The surface this binder covers is made mostly of loops, where small, aromatic and charged side chains lie alongside stretches of exposed backbone. It belongs to a cupin domain-containing protein from Betaproteobacteria. All structures and binding effects here are computed estimates that only experiments could confirm.

Target sequence: MDQDDSAKPAQITQLVLYTDADGRARFRENPERLEAGSPMVKLGALHSSAGFQFRESPCGYQSAFHCTEHPQWIVVLQGCLEIILQDGTARQFTRGDYFFCADVLPAQASFDPSIHGHRSRQIGDEVLQTLFVRA

Starting binder: SRRMSRYELQDILFELQNQIRQVRRQLRRQADDGDDGDDDAEDRAALEERLRRLLRMYRYYSSLR

Modelled complex:
Amino acid sequence: MDQDDSAKPAQITQLVLYTDADGRARFRENPERLEAGSPMVKLGALHSSAGFQFRESPCGYQSAFHCTEHPQWIVVLQGCLEIILQDGTARQFTRGDYFFCADVLPAQASFDPSIHGHRSRQIGDEVLQTLFVRA
Amino acid sequence: SRRMSRYELQDILFELQNQIRQVRRQLRRQADDGDDGDDDAEDRAALEERLRRLLRMYRYYSSLR
């Protein structure tokens, strides 16, 4: 195998929360390849955005099941964000972690929180601070 | 699915209403500013789709009051 450490492609593995064909939110991985730029500054594709917003939620915050209004990056700046899926499984994101949330209500679907959406909550002893970047 | 407390219902309705107001404000600004071309950061069709998603979720939770 000709893939030594100096030949490994630069990439960032992203987590994506998406709406699957059955309407349920699930996570998947997405490789963002850094194929542009220079050896000292390897770049991925330039992505556009529709704005960004900082948020804070107090300790004990939790949401009902909901879909996002718009696909967006969520970056945790402080505290711990837990995303909970319909099957009860969960993922936690702490300082420096992020994911892309593409869990939107399918076109023409009535919202059914037993099928659609995800829950989010703050856990731990620090208030939750996040950055949302709309794609 | 699990039972929803009154506090959870109040919180989601409040969040949805704020999001709906923000999208409606953006739609009004686009109408008031007139046609500034096709390079808007988020065009009218995208804003209308966001609004429809929000309203469908709001309708569901509002029916539980």

This 65-residue minibinder, our first baseline, meets the target with two helices and an N-terminal loop. Each trial mutates the baseline, and a variant that ranks higher replaces it.

Q: What happens with R to H at position 50 and R to L at position 53?

A: The variant ranks far lower. In the baseline's second helix, R50 forms a salt bridge with target E69 and rests on H70, while R53 touches target V104. The variant has no reliable placement on the target, so neither mutation can be singled out.

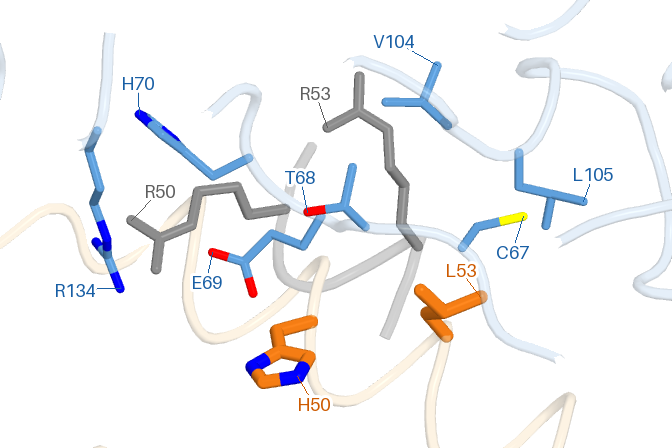
Positions 50 (R to H) and 53 (R to L) near target E69, H70 and V104, with old side chains gray, new ones orange and target residues blue. Each close-up shows one of several predicted models, with close polar atoms joined by dashes; the text goes by what most predictions agree on, which may be fewer bonds.

Q: What about I to V at position 12, Q to L at position 19 and Y to A at position 61?

A: Its rank falls steeply, and its placement is uncertain. First-helix I12 and Q19 normally touch target A64 and E69, respectively. The binder's Y61, on the second helix, lies against target A64 and F111 and hydrogen bonds to the F65 backbone. Losing that ring and hydroxyl is the likeliest cost.

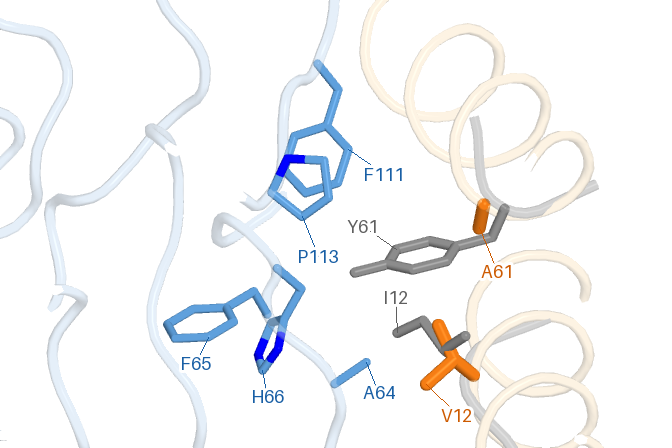
Positions 61 (Y to A) and 12 (I to V), overlaid on the baseline pose near target A64, F65 and F111.

Q: How do L to V at position 54 and Y to R at position 60 fare?

A: They rank much lower, with no dependable binding mode. On the second helix, L54 meets target E69 and Y60 covers target F111 and P113. Arginine may suit those nonpolar rings poorly, though the shorter valine could also matter.

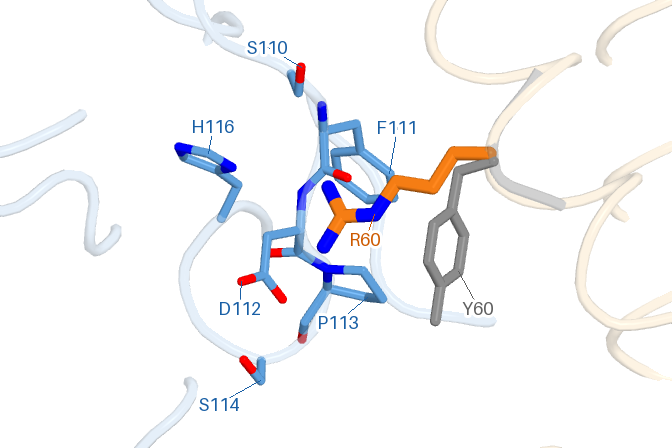
Position 60 (Y to R), overlaid on the baseline pose near target F111 and P113.

Q: Suppose we make R to Q at position 2, E to T at position 8 and I to K at position 12?

A: The result ranks far lower and cannot be placed confidently. Replacing loop residue R2 removes a like charge near target R119, but first-helix E8 can no longer form its salt bridge there. Lysine also brings charge to a nonpolar contact with target A64, another possible penalty.

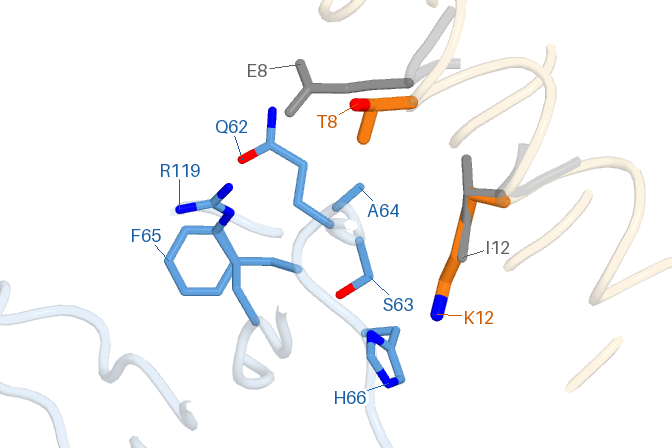
Positions 8 (E to T) and 12 (I to K), overlaid on the baseline pose near target A64 and R119.

Q: What comes of Q to M at position 19 with R to Q at position 50?

A: This pair ranks higher and becomes the baseline. R50 paired with target E69 but also sat near the positive R134. Neutral Q50 still lies against E69 and H70, and hydrogen bonds to H70 and R134, plausibly turning repulsion into attraction. M19 only grazes E69. Elsewhere, binder R53 gains contact with E69, while E8 loses its salt bridge and M4 leaves target A64.

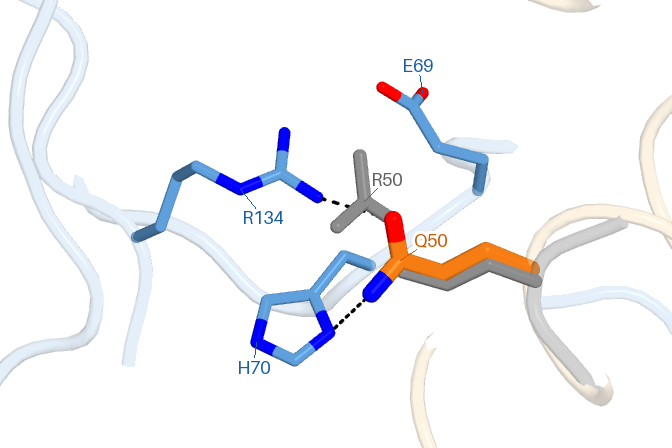
Position 50 (R to Q) beside target E69, H70 and R134.

Q: And I to V at position 12 with E to D at position 15?

A: The rank is about the same, so the baseline stays. Valine preserves the contact with target A64. On the first helix, the shorter D15 gives up a hydrogen bond to the target's Y61, which appears dispensable here.

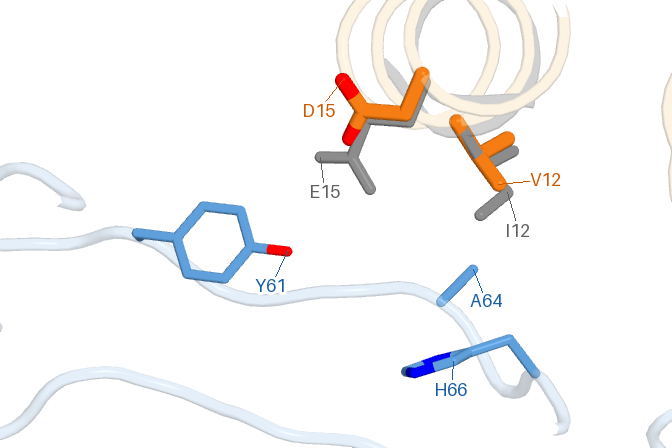
Positions 12 (I to V) and 15 (E to D) near target Y61, A64 and H66.

Q: What follows from Q to R at position 50 and M to Y at position 57?

A: A large drop in rank, with no trustworthy pose. Arginine undoes the glutamine just adopted. Second-helix M57 fits against target H66, C67 and F111, where a rigid ring may be harder to accommodate than a flexible chain.

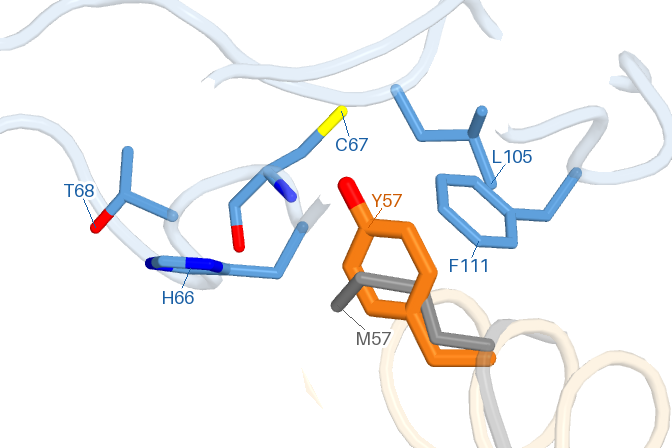
Position 57 (M to Y), overlaid on the baseline pose near target H66, C67 and F111.

Q: How about E to I at position 15, R to Y at position 56 and Y to L at position 60?

A: These rank far lower and leave the placement unresolved. Second-helix R56 normally touches target L105 and hydrogen bonds to the backbone of P106 and A109. Tyrosine may be too bulky there, but the variant also loses E15's hydrogen bonding and Y60's ring.

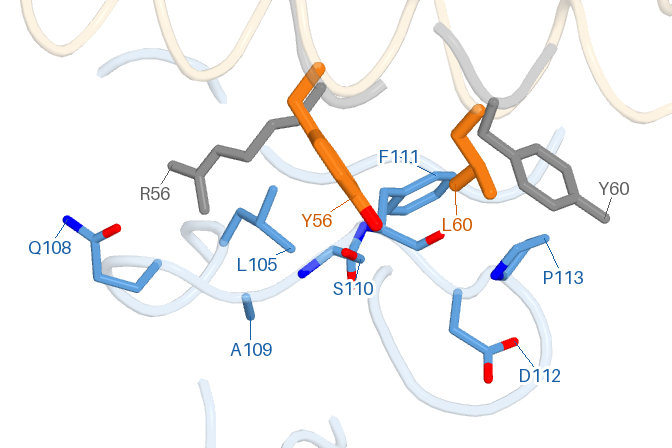
Positions 56 (R to Y) and 60 (Y to L), overlaid on the baseline pose near target L105, A109, F111 and P113.

Q: Where do I to M at position 12 and R to Y at position 52 land?

A: They rank higher, and both are carried forward. The longer M12 reaches target H66 as well as A64, which may explain the gain. Position 52, on the second helix, makes no lasting contact before or after. Binder M4 also returns to A64, and E8 hydrogen bonds to target Q62.

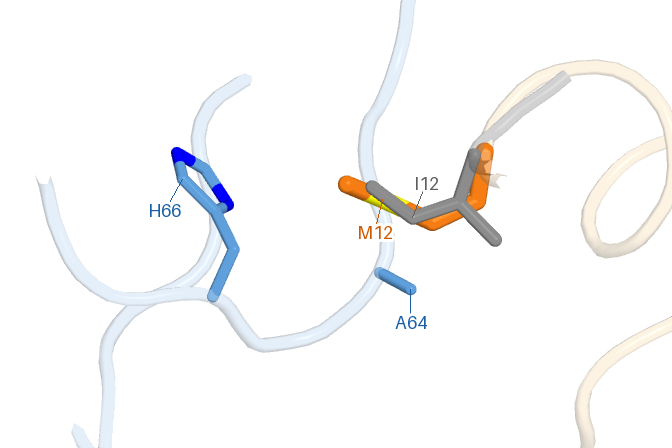
Position 12 (I to M) beside target A64 and H66.

Q: What do E to D at position 15 and Q to I at position 50 do?

A: They rank lower. D15 loses touch with the target's Y61. I50 still meets target E69 and H70 but cannot hydrogen bond to H70 or R134. Since D15 was tolerated earlier, glutamine's amide is probably the greater loss.

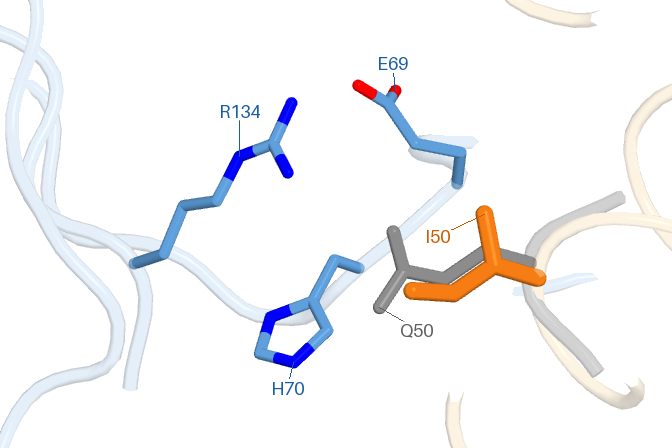
Position 50 (Q to I) beside target E69, H70 and R134.

Q: What if we try M to K at position 4 and M to R at position 57?

A: The design ranks much lower, without a convincing pose. Loop residue M4 touches target A64, and M57 sits against H66, C67 and F111. Both contacts plausibly prefer an uncharged side chain.

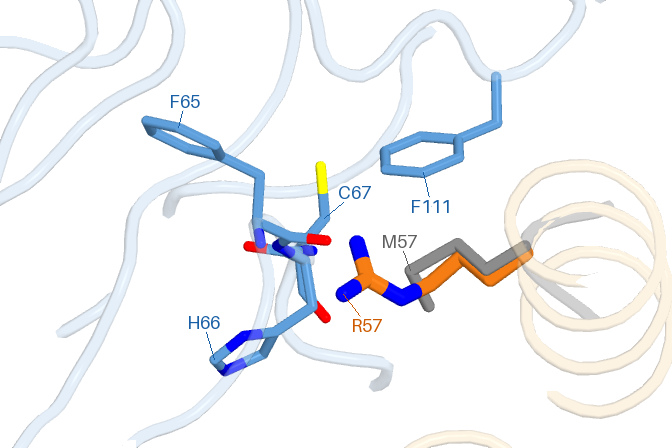
Position 57 (M to R), overlaid on the baseline pose near target H66, C67 and F111.

Q: How does M to F at position 12 with R to E at position 53 compare?

A: It ranks far below the baseline, and its pose is uncertain. R53 touches target E69 and V104 and hydrogen bonds to the E69 backbone, so glutamate would put like charges together. Phenylalanine might also crowd target A64 and H66.

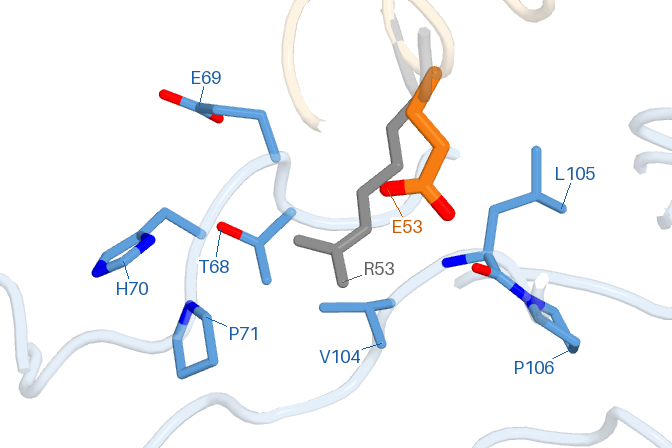
Position 53 (R to E), overlaid on the baseline pose near target E69 and V104.

Q: And Q to H at position 50, R to W at position 56 and M to V at position 57?

A: Again the rank is far lower, with no reliable placement. Together they replace Q50's amide at target H70 and R134, R56's backbone bonds to target P106 and A109, and M57's long reach. Their effects cannot be separated.

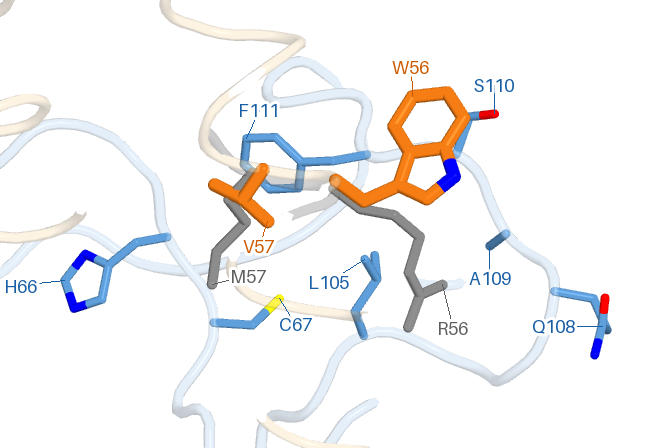
Positions 56 (R to W) and 57 (M to V), overlaid on the baseline pose near target H66, C67, L105 and F111.

Q: What about M to F at position 19 with R to W at position 56?

A: This too ranks far lower and lacks a clear pose. M19 hardly reaches target E69, so suspicion falls on tryptophan, whose bulk may not fit beside target L105 and A109.

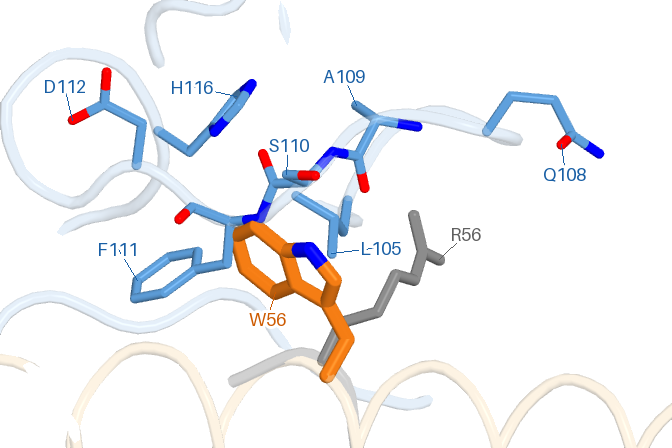
Position 56 (R to W), overlaid on the baseline pose near target L105, A109 and F111.

Q: What results from S to T at position 5, R to A at position 29 and M to T at position 57?

A: The rank drops sharply. Loop position 5 and first-helix position 29 have no stable target contact either way, which points to position 57. The short threonine keeps target F111 but loses H66 and C67. Binder Q50 and R53 also let go of target E69, with R53 gaining L105.

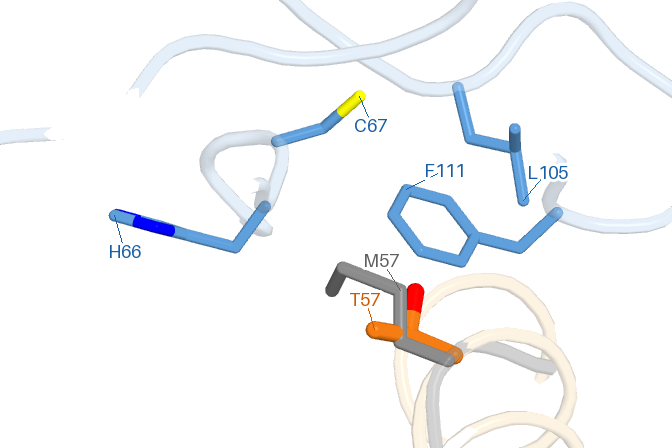
Position 57 (M to T) beside target H66, C67 and F111.

Q: How do R to Y at position 2 and Y to F at position 61 perform?

A: They rank lower. Y2 replaces a like charge with packing against target R119. Binder F61 still touches target A64 and F111 but lacks the hydroxyl that bonded to the F65 backbone, the likely cost. Binder M12 also loses A64, and E15 its hydrogen bond.

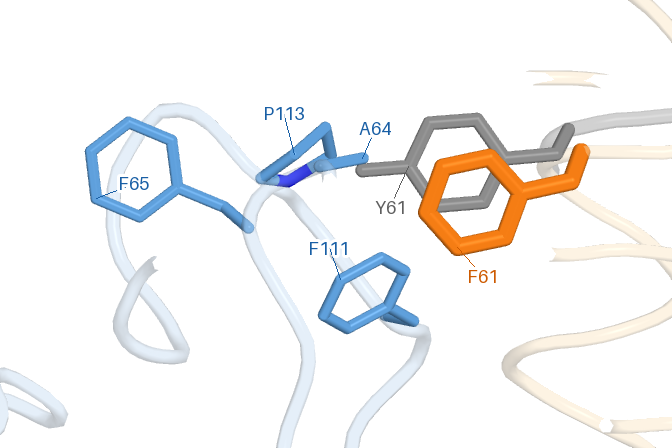
Position 61 (Y to F) beside target A64, F65 and F111.

Q: What happens with M to Q at position 12 and R to S at position 56?

A: The rank holds roughly level, and the baseline stays. Q12 loses target H66 but keeps A64 and hydrogen bonds to its backbone. S56 trades arginine's contacts for a bond to the target's F111 backbone. Binder Y52 now reaches target Q108, perhaps compensating.

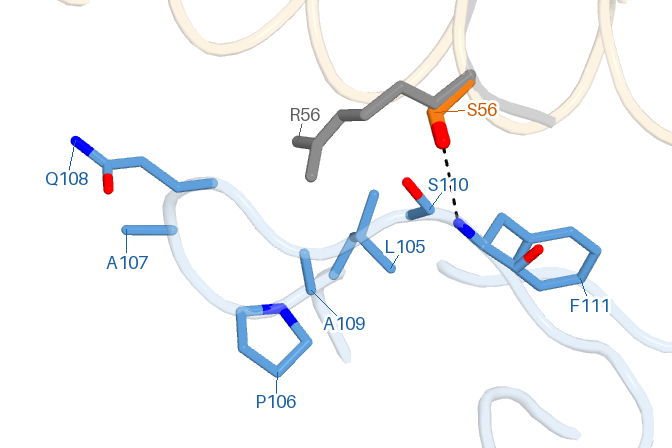
Position 56 (R to S) near target L105, P106, A109 and F111.

Q: And A to E at position 46, E to R at position 49 and R to A at position 56?

A: This variant ranks higher and is kept. On the second helix, E46 gains packing and a hydrogen bond with target H70, while position 49 still has no steady partner. A56 only brushes target L105, A109 and F111, but binder Y52 now rests on Q108 and bonds to the backbone of Q108 and A109, possibly using room that arginine vacated. E15's hydrogen bond disappears, and no single mutation can take the credit.

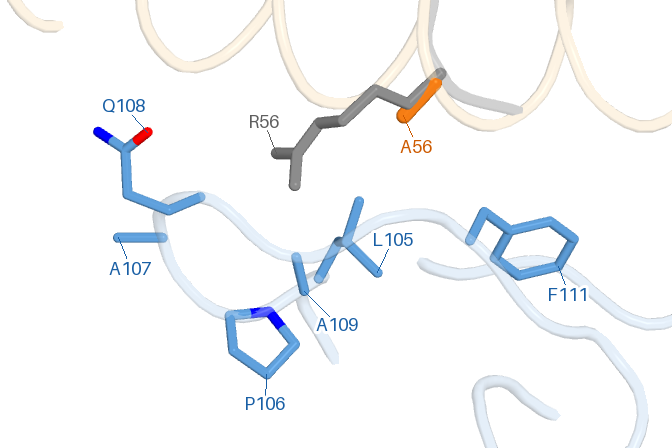
Position 56 (R to A) near target L105, Q108, A109 and F111.

That design is the best overall, ranking far higher than the start with a confidently predicted interface. It carries M12, M19, E46, R49, Q50, Y52 and A56.

Final binder: SRRMSRYELQDMLFELQNMIRQVRRQLRRQADDGDDGDDDAEDRAELERQLYRLLAMYRYYSSLR

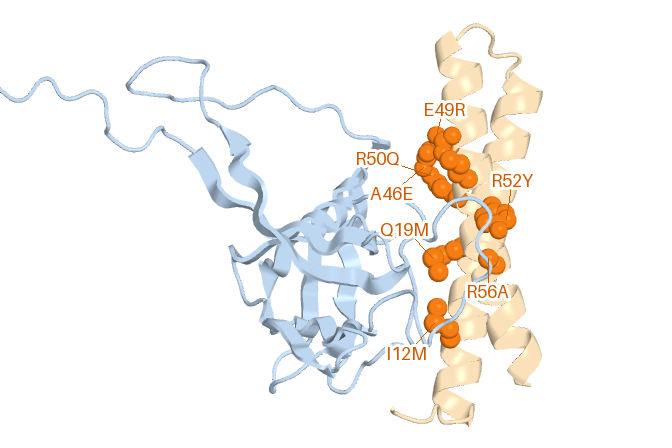
The final complex, with the target pale blue, the binder pale orange and side chains that differ from the start as orange spheres.

The predictions favor an interface carried mainly by the second helix: flexible M57 against target H66, C67 and F111, Y60 over F111 and P113, and the binder's Y61 with its hydroxyl on the target's F65 backbone. Around target E69 and H70, they favor hydrogen-bonding E46 and Q50, positive R53 and nonpolar L54. A small residue at 56 pairs well with Y52 on the target's Q108 and A109 backbone. Position 12 is more forgiving, with methionine reaching both target A64 and H66.

The changes to avoid, though all were tested alongside others, are bulky aromatics at 56, short, charged or aromatic replacements at 57, negative charge at 53 and the loss of either tyrosine at 60 or 61.